# Antibody edits against a PadR domain

A glutamate on one of the target's helices sits where the antibody's two chains meet, taking hydrogen bonds from both. It belongs to a bacterial transcription regulator containing a PadR N-terminal domain. All structures and outcomes here are computed, not measured, and real binding may differ.

Target sequence: MVNKISSDLLRGHTDTIILKLLQSGDKYGYEISKLIHANSGGEYELKEATMYSSLKRLEHDGNITSYWGDETQGGRRKYYKVTARGRETYELNKENWESAKRILDHLL

Starting antibody Fv: VH: EVQLVQSGAEVKKPGSSVKVSCKASGGTIGDYYVSWVRQAPGQGLEWMGGIWATYGEINYAQKFQGRVTITADESTSTAYMELSSLRSEDTAVYYCARSLTNFPFALASWGQGTLVTVSS VL: NFMLTQPHSVSESPGKTVTISCTRSSGSIGNYGVYWYQQRPGSAPTTVIYRNNKRPSGVPDRFSGSIDSSSNSASLTISGLKTEDEADYYCQSLPNSVPSAVFGGGTKLTVL

Structure prediction before any mutation:
């Protein structure tokens, strides 16, 4: 049995989730989407529009860069790479989340 | 504890170049983001750029774009900063500083500084 | 594309508490991490605070950092002031869209 988590609870963390995934290597959009679904145990599906909006914001803010990969059977893929700034952003956001979690654990 | 040891003071003429070295003891230079920061006499700190060799990332402050080149040699655990087309305003102490792991802009350890004097 | 503004100097007596402010001109200070450096005369800087409020190993707990979102500022607080705390103090933060670091103008702390 899989219980879907409310997207409202995860809203505002999309950027941080993507930054985490990119820590392990450069990825393209479909790969990011697949990993989020798999790593959540199938409980969270990140909509494509929301994912690309987050990628655009992350790139605009200097947290990631992008480049076109080599041509494959499926055509060229746009890869995303976390920057040094993006690694810092992830760590700050993770720490803020850990503080929020601690506070909620005491209140709930 | 990682120590950063920089090359010695230099006196340069305007229009020339200087290359300052920063050797890490007790570690691999590429494991950290290494920043270069300068301080003109009586002035504050100014970030020039940095390198994270493991990830192939090099960044330059816009003010120095085109004049500064930052490199690293992982086999000797040494980072380098080269500043070209020197002017008298480039007279400063030049520091290297390494980051904490995964916090590239948290400058955790600083070299002793290298005075570069640009005079005619 | 932004500035960090610090007071030029502060002074306080040994044993007292001092607070050094660092105000960000644009962009929320809470989004970009704040770092504090101590530079004693004639010496290289050392790090006293990273990520807003964390101390590196070896930095006494009388050094603390905080963020005030309403004034868009960070503060370095030094309690139990000692004469060896006399130094220049710099804050640092990150711009929103370029991979660089920005320092404040520095604050000279005098311990009288």
């Amino acid at each position: 049995m899989v219980n879907k988590i409310s997207s409202d609870l995860l809203r505002g963390h999309t950027d941080t989730i993507i930054l985490k995934l990119l820590q392990s290597g450069d990825k393209y959009g479909y790969e990011i989407s697949k990993l989020i679904h798999a790593n959540s145990g199938g409980e969270y599906e990140l909509k494509e529009a929301t994912m690309y909006s987050s990628l655009k914001r992350l790139e605009h803010d200097g947290n990631i860069t992008s480049y076109w990969g080599d041509e494959t059977q499926g055509g060229r893929r746009k890869y995303y790479k976390v920057t040094a700034r993006g690694r810092e952003t992830y760590e700050l956001n993770k720490e803020n989340w850990e503080s929020a979690k601690r506070i909620l654990d005491h209140l709930l | 504890e990682v120590q950063l040891v920089q090359s010695g003071a230099e006196v340069k003429k305007p229009g020339s170049s200087v290359k300052v070295s920063c050797k890490a003891s007790g570690g691999t230079i590429g494991d950290y983001y290494v920043s270069w920061v300068r301080q003109a006499p009586g002035q504050g700190l100014e970030w020039m750029g940095g390198i994270w060799a493991t990830y192939g990332e090099i960044n330059y402050a816009q003010k120095f774009q085109g004049r500064v080149t930052i490199t690293a040699d992982e086999s000797t655990s040494t980072a380098y900063m080269e500043l070209s087309s020197l002017r008298s305003e480039d007279t400063a102490v030049y520091y290297c500083a390494r980051s904490l792991t995964n916090f590239p802009f948290a400058l955790a350890s600083w070299g002793q500084g290298t005075l570069v004097t640009v005079s005619s | 594309n932004f500035m960090l503004t610090q007071p030029h100097s502060v002074s306080e007596s040994p044993g007292k508490t001092v607070t050094i402010s660092c105000t960000r001109s644009s962009g929320s200070i809470g989004n970009y991490g704040v770092y504090w450096y101590q530079q004693r005369p004639g010496s290289a800087p050392t790090t006293v605070i990273y990520r807003n409020n964390k101390r590196p190993s070896g930095v006494p707990d009388r050094f603390s950092g905080s963020i005030d979102s309403s004034s868009n500022s960070a503060s370095l607080t030094i309690s139990g002031l000692k004469t060896e705390d006399e130094a220049d103090y710099y804050c640092q933060s990150l711009p929103n869209s370029v991979p660089s670091a920005v320092f404040g103008g520095g604050t000279k702390l005098t311990v009288l």

Heavy- and light-chain residues carry the prefixes H: and L: and are numbered sequentially along each chain. Unprefixed residues are the target's. Each trial edits the parent, the best design so far.

## Trial 1

Does H:phenylalanine 105 to aspartate weaken or strengthen the predicted grip? It weakens it. In CDR-H3, H:Phe105 rests on Ala84 while its backbone hydrogen-bonds to Glu88. The variant cannot be placed reliably, perhaps because it trades a nonpolar contact for negative charge near Glu88.

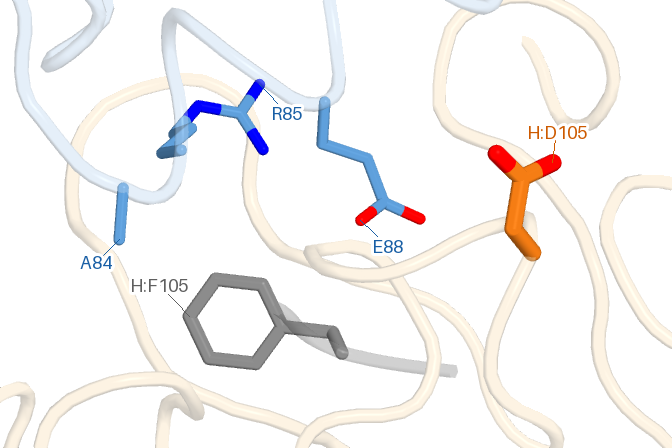
H:Phe105 (gray) to aspartate (orange), overlaid on the parent's pose, with the target's Ala84, Arg85 and Glu88 in blue. In every panel, a dashed line is a polar contact in that particular model; a bond that most other predictions lack is treated as absent in the text.

## Trial 2

Say we change L:tyrosine 32 to threonine. Gain, loss or no real change in predicted binding? No real change. The CDR-L1 ring lies against Arg85, which threonine only grazes, and L:Leu94 also leaves Glu88. Both contacts seem dispensable.

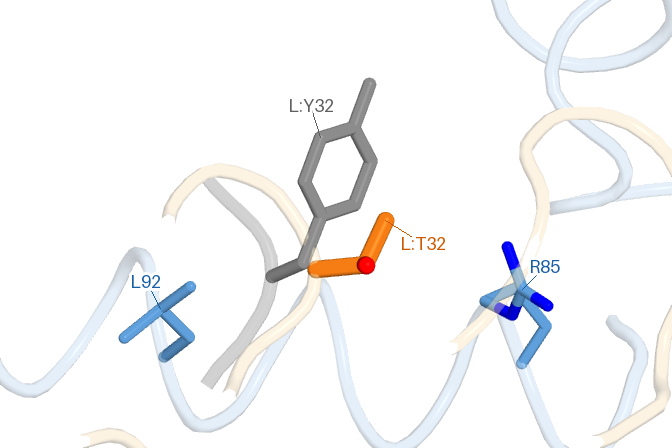
L:Tyr32 to threonine, with Arg85 and Leu92.

## Trial 3

Should H:asparagine 102 to proline, with L:serine 97 to lysine, count as a gain? No, predicted binding is neutral. In CDR-H3, proline settles against Glu91, which asparagine only brushes. In CDR-L3, lysine keeps serine's contact with Asp61 and reaches His60. Extra contact need not bring a benefit.

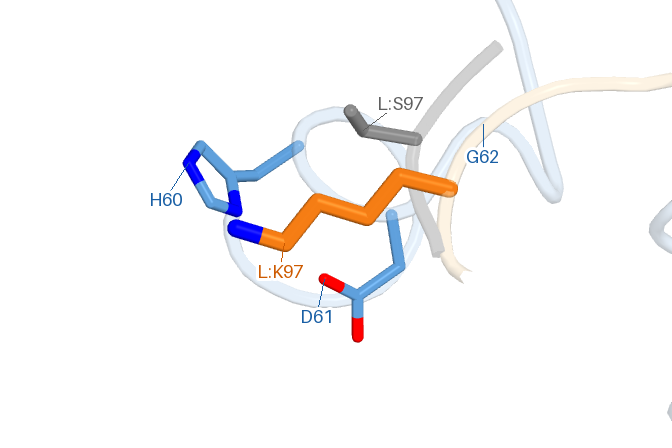
L:Ser97 to lysine, with His60, Asp61 and Gly62.

## Trial 4

Does H:phenylalanine 103 to leucine loosen or tighten the modelled grip? Neither, it is essentially unchanged. Leucine keeps this CDR-H3 position against Glu91 and also meets Glu88. Neither nonpolar side chain can hydrogen-bond to these acids, which may explain the tie.

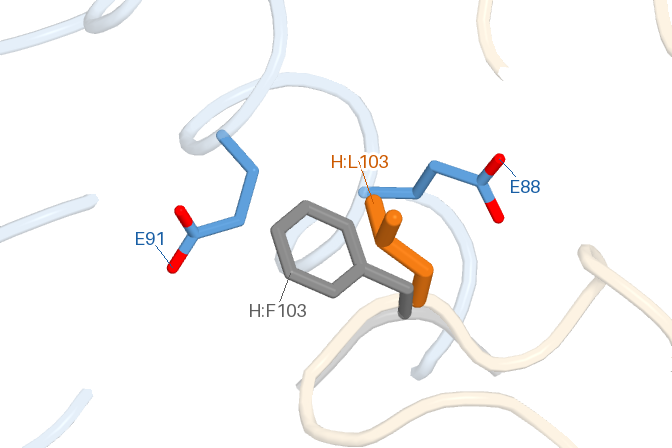
H:Phe103 to leucine, with Glu88 and Glu91.

## Trial 5

Suppose we change L:valine 98 to tyrosine. Is the prediction gain, loss or no real change? No real change. Both residues only skim Arg85 from CDR-L3, so the added bulk apparently finds no partner.

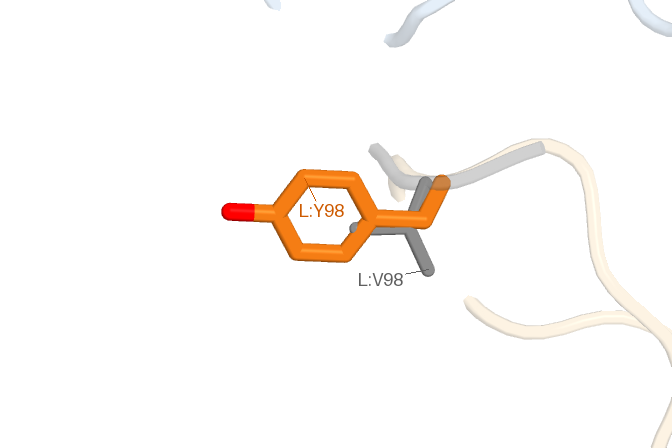
L:Val98 to tyrosine, with no target residue near enough to draw.

## Trial 6

Is H:glutamate 57 to phenylalanine a gain-of-binding edit? No, it is predicted to lose binding. The CDR-H2 glutamate lies against Thr83 and Ala84 and hydrogen-bonds to the Ala84 backbone. Phenylalanine's ring cannot replace that bond, a plausible cause, although the variant's placement is uncertain.

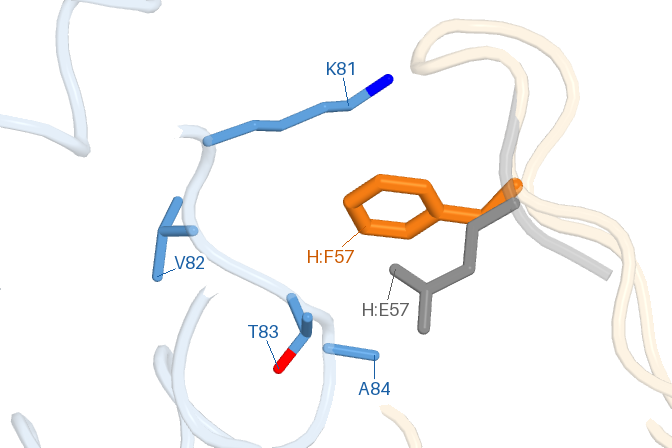
H:Glu57 to phenylalanine, with Lys81, Val82, Thr83 and Ala84.

## Trial 7

Does L:valine 98 to glycine weaken or strengthen the predicted grip? It strengthens it, and the variant becomes the parent. Where valine hardly reaches Arg85, glycine's backbone hydrogen-bonds to Arg85 and to the backbone of Asp61. Having no side chain probably lets CDR-L3 approach in a way that neither valine nor tyrosine allows.

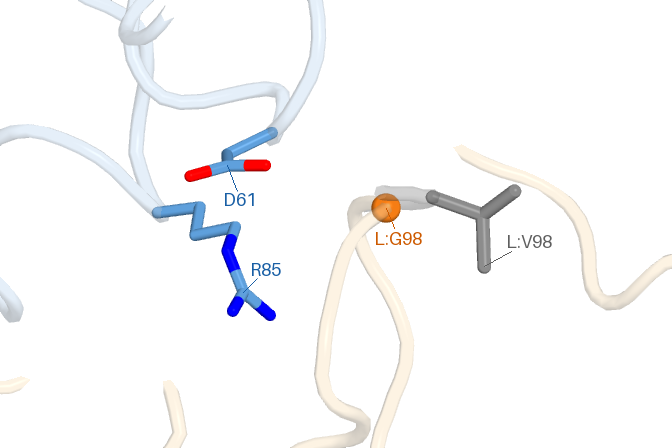
L:Val98 to glycine, with Asp61 and Arg85.

## Trial 8

Say we change H:tyrosine 55 to glycine. Gain, loss or no real change in computed binding? No real change. The CDR-H2 ring's contact with Arg87 disappears, but the backbone bond to Lys81 survives. Elsewhere, H:Asn102 leaves Glu91 and H:Phe105 loses its bond and packing with Glu88. New contacts from L:Arg51 to Glu91 and L:Lys54 to Glu95 may compensate.

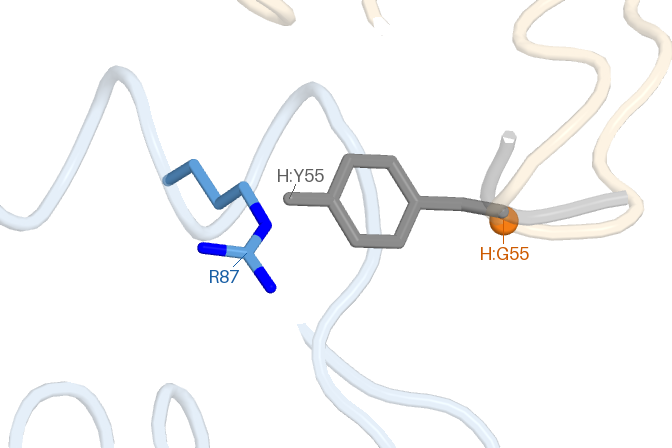
H:Tyr55 to glycine, with Arg87.

## Trial 9

Should H:phenylalanine 103 to serine be considered a gain? Yes, the predicted gain is large, and the edit is carried forward. The parent's ring presses against Glu88 and Glu91, whereas serine hydrogen-bonds to Glu88. The light chain also adds packing: L:Tyr35 on Glu88, L:Arg51 on Glu91 and L:Lys54 on Glu95. A small hydroxyl-bearing residue seems to suit this acidic surface better than phenylalanine or leucine, and may let its neighbours close in.

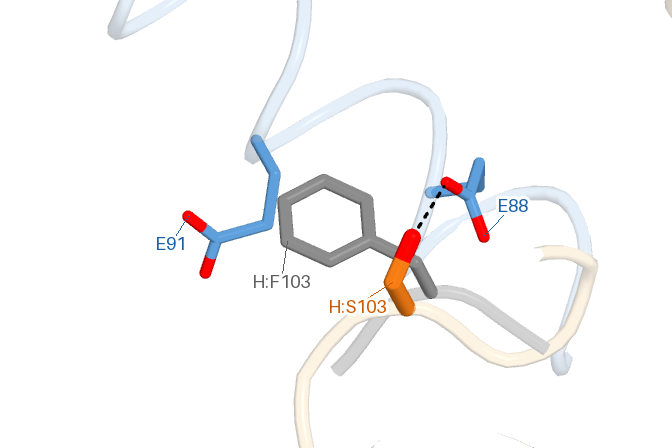
H:Phe103 to serine, with Glu88 and Glu91.

## Trial 10

Suppose we change L:alanine 101 to leucine. Does predicted binding rise, fall or hold? It holds. Neither residue makes lasting contact with the target from this CDR-L3 position, probably why size matters little.

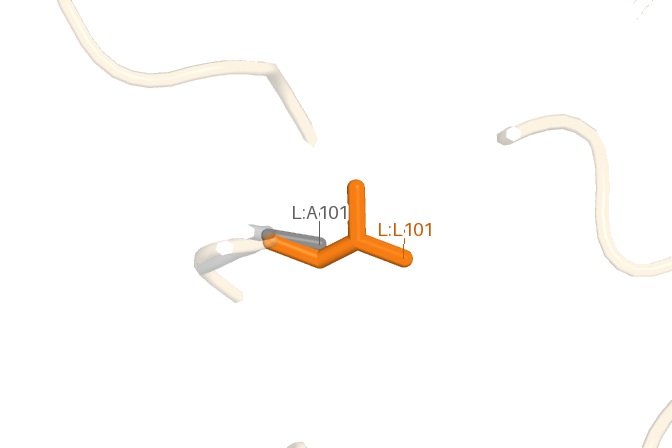
L:Ala101 to leucine, with no target residue in drawing range.

## Trial 11

Is L:tyrosine 35 to leucine a gain-of-binding edit? No, modelled binding falls. This CDR-L1 tyrosine leans on Glu88 and hydrogen-bonds to it. Leucine, shorter and without a hydroxyl, loses touch with the target, and H:Phe105 stops packing against Glu88. The tyrosine appears to help hold that glutamate in place.

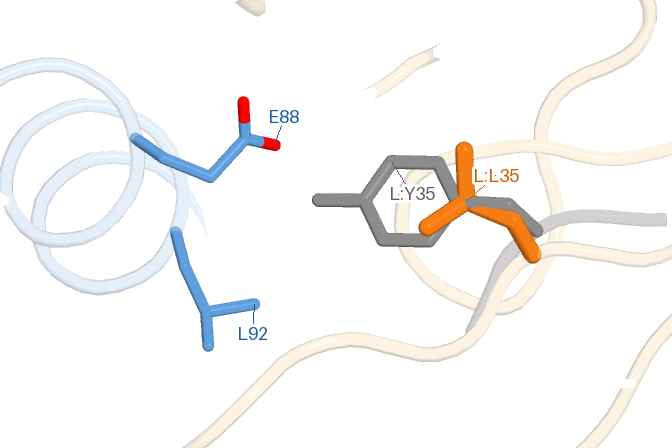
L:Tyr35 to leucine, with Glu88 and Leu92.

## Trial 12

Do H:serine 103 to arginine and H:phenylalanine 105 to isoleucine together weaken or strengthen the predicted grip? They weaken it greatly. In the parent, both positions hydrogen-bond to Glu88, and the ring covers Ala84, Arg85 and Glu88. The variant has no dependable bound arrangement. Arginine may be too large despite its complementary charge, or branched isoleucine may fit poorly, but their effects cannot be separated.

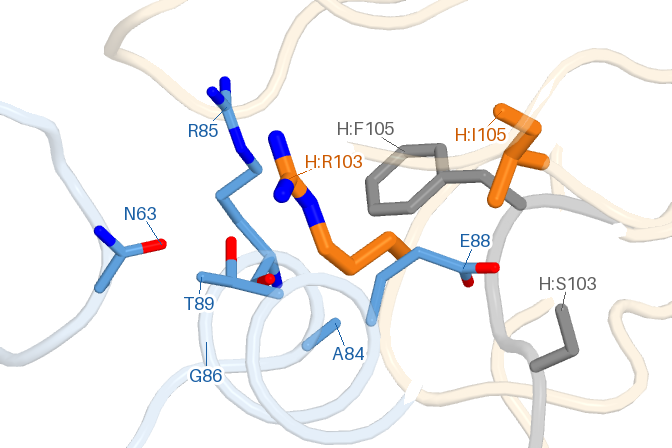
H:Ser103 to arginine and H:Phe105 to isoleucine, overlaid on the parent's pose near Ala84, Arg85 and Glu88.

## Trial 13

Say we change H:asparagine 102 to glutamine. Gain, loss or no real change in expected binding? No real change. Asparagine grazes Arg87 and Glu91, and the longer amide grazes only Glu91, suggesting a peripheral position.

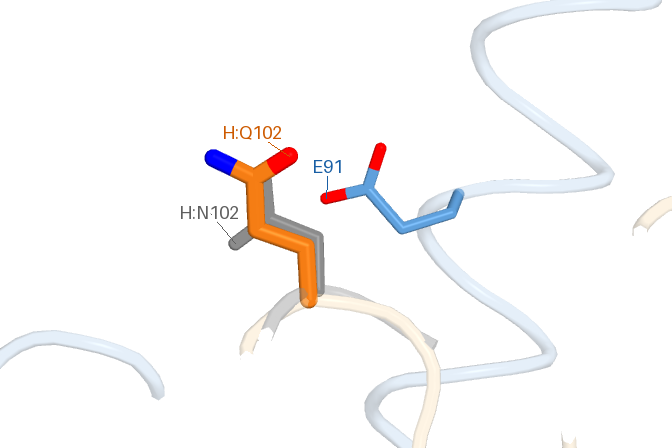
H:Asn102 to glutamine, with Glu91.

## Trial 14

Should H:phenylalanine 105 to methionine, with L:serine 100 to glycine, count as a gain? Yes, predicted binding improves, and both edits join the parent. Methionine keeps the contacts with Ala84, Arg85 and Glu88, including the backbone bond. The CDR-L3 position has no stable target contact as serine or glycine. Meanwhile, L:Arg51 comes against Glu88 and L:Leu94 leaves it. Flexible methionine may fit better, or glycine may relax its loop, but neither edit is tested alone.

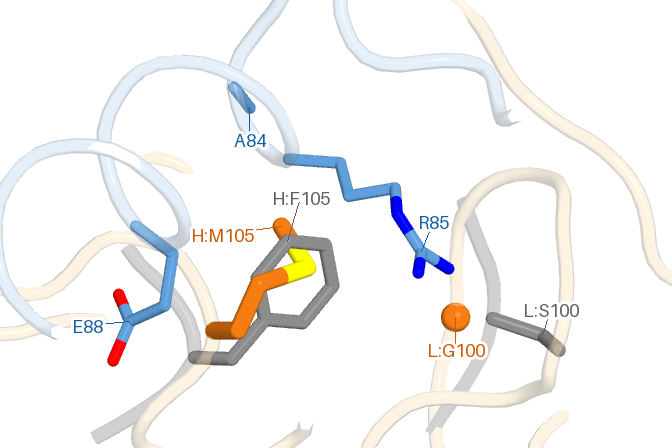
H:Phe105 to methionine and L:Ser100 to glycine, with Ala84, Arg85 and Glu88.

## Trial 15

Does L:glycine 33 to glutamate loosen or tighten the modelled grip? It loosens it sharply. The CDR-L1 glycine just brushes Leu92. Glutamate contacts Leu92 and bonds to its backbone, but also presses against negatively charged Glu88. Elsewhere, L:Gly30 loses its backbone bond to Asn96, L:Arg51 leaves Leu92, and H:Glu57 stops packing against Ala84. Repulsion and crowding probably outweigh the new contacts.

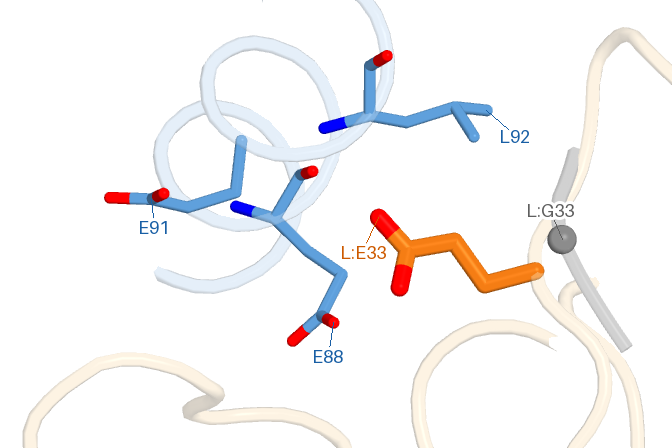
L:Gly33 to glutamate, with Glu88, Glu91 and Leu92.

## Trial 16

Suppose we change H:tryptophan 52 to glycine. Is the prediction gain, loss or no real change? No real change. The CDR-H2 ring's contacts with Ala84 and Arg87 vanish, as does the backbone bond from L:Asn96 to Arg85. H:Tyr55 now meets Ala84, but the contacts do not fully explain this tolerance.

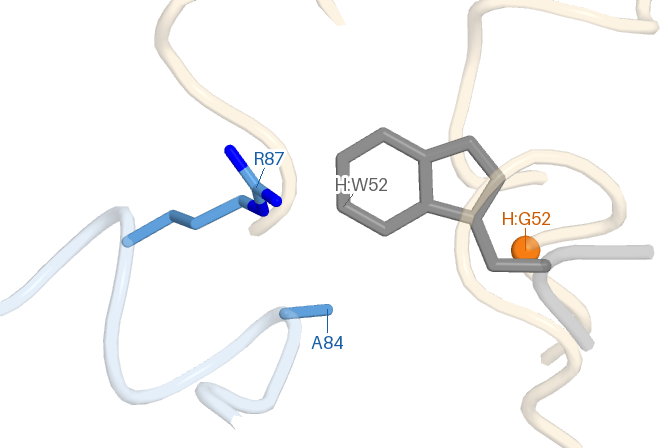
H:Trp52 to glycine, with Ala84 and Arg87.

## Trial 17

Is H:proline 104 to asparagine, with L:serine 97 to arginine, a gain-of-binding variant? No, predicted binding is neutral. The CDR-H3 proline rests on Ala84, Arg87 and Glu88. Asparagine stays against Ala84, hydrogen-bonds to its backbone, and bonds to Glu88 through its own backbone. Arginine keeps the Asp61 contact and adds a bond to His60. H:Trp52 reaches Thr83 while H:Tyr55 leaves Arg87, so gains and losses may cancel.

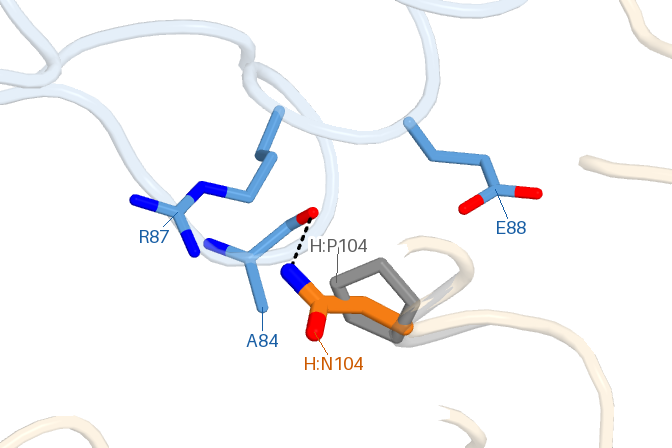
H:Pro104 to asparagine, with Ala84, Arg87 and Glu88.

## What this target wants

The best design comes from trial 14 and carries H:Ser103, H:Met105, L:Gly98 and L:Gly100. It is predicted to bind far better than the start, with a confidently modelled interface.

Final sequence: VH: EVQLVQSGAEVKKPGSSVKVSCKASGGTIGDYYVSWVRQAPGQGLEWMGGIWATYGEINYAQKFQGRVTITADESTSTAYMELSSLRSEDTAVYYCARSLTNSPMALASWGQGTLVTVSS VL: NFMLTQPHSVSESPGKTVTISCTRSSGSIGNYGVYWYQQRPGSAPTTVIYRNNKRPSGVPDRFSGSIDSSSNSASLTISGLKTEDEADYYCQSLPNSGPGAVFGGGTKLTVL

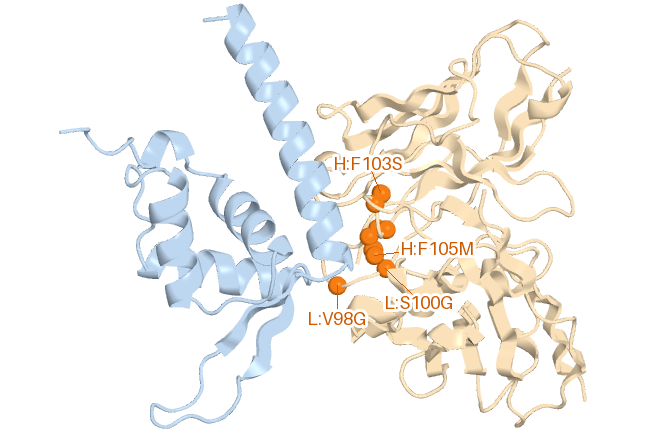
The final complex, with the target pale blue, the binder pale orange and side chains that differ from the start as orange spheres.

The predictions favor hydrogen-bond donors around Glu88, especially small H:Ser103 and long-reaching L:Tyr35. Beside them, they favor a nonpolar side chain over Ala84 and Arg85, with H:Met105 doing best in company with L:Gly100. They also favor H:Glu57 as a polar partner for the Ala84 backbone, and L:Gly98 for backbone bonds to Asp61 and Arg85. In CDR-L2, L:Arg51 and L:Lys54 form salt bridges with Glu95, though no trial tests them.

The predictions disfavor acids near Glu88, nonpolar replacements for H:Glu57 or L:Tyr35, and the pairing of H:Arg103 with H:Ile105. Extra contacts at the edge bring little expected benefit, and the rings of L:Tyr32, H:Trp52 and H:Tyr55 each appear dispensable when removed singly.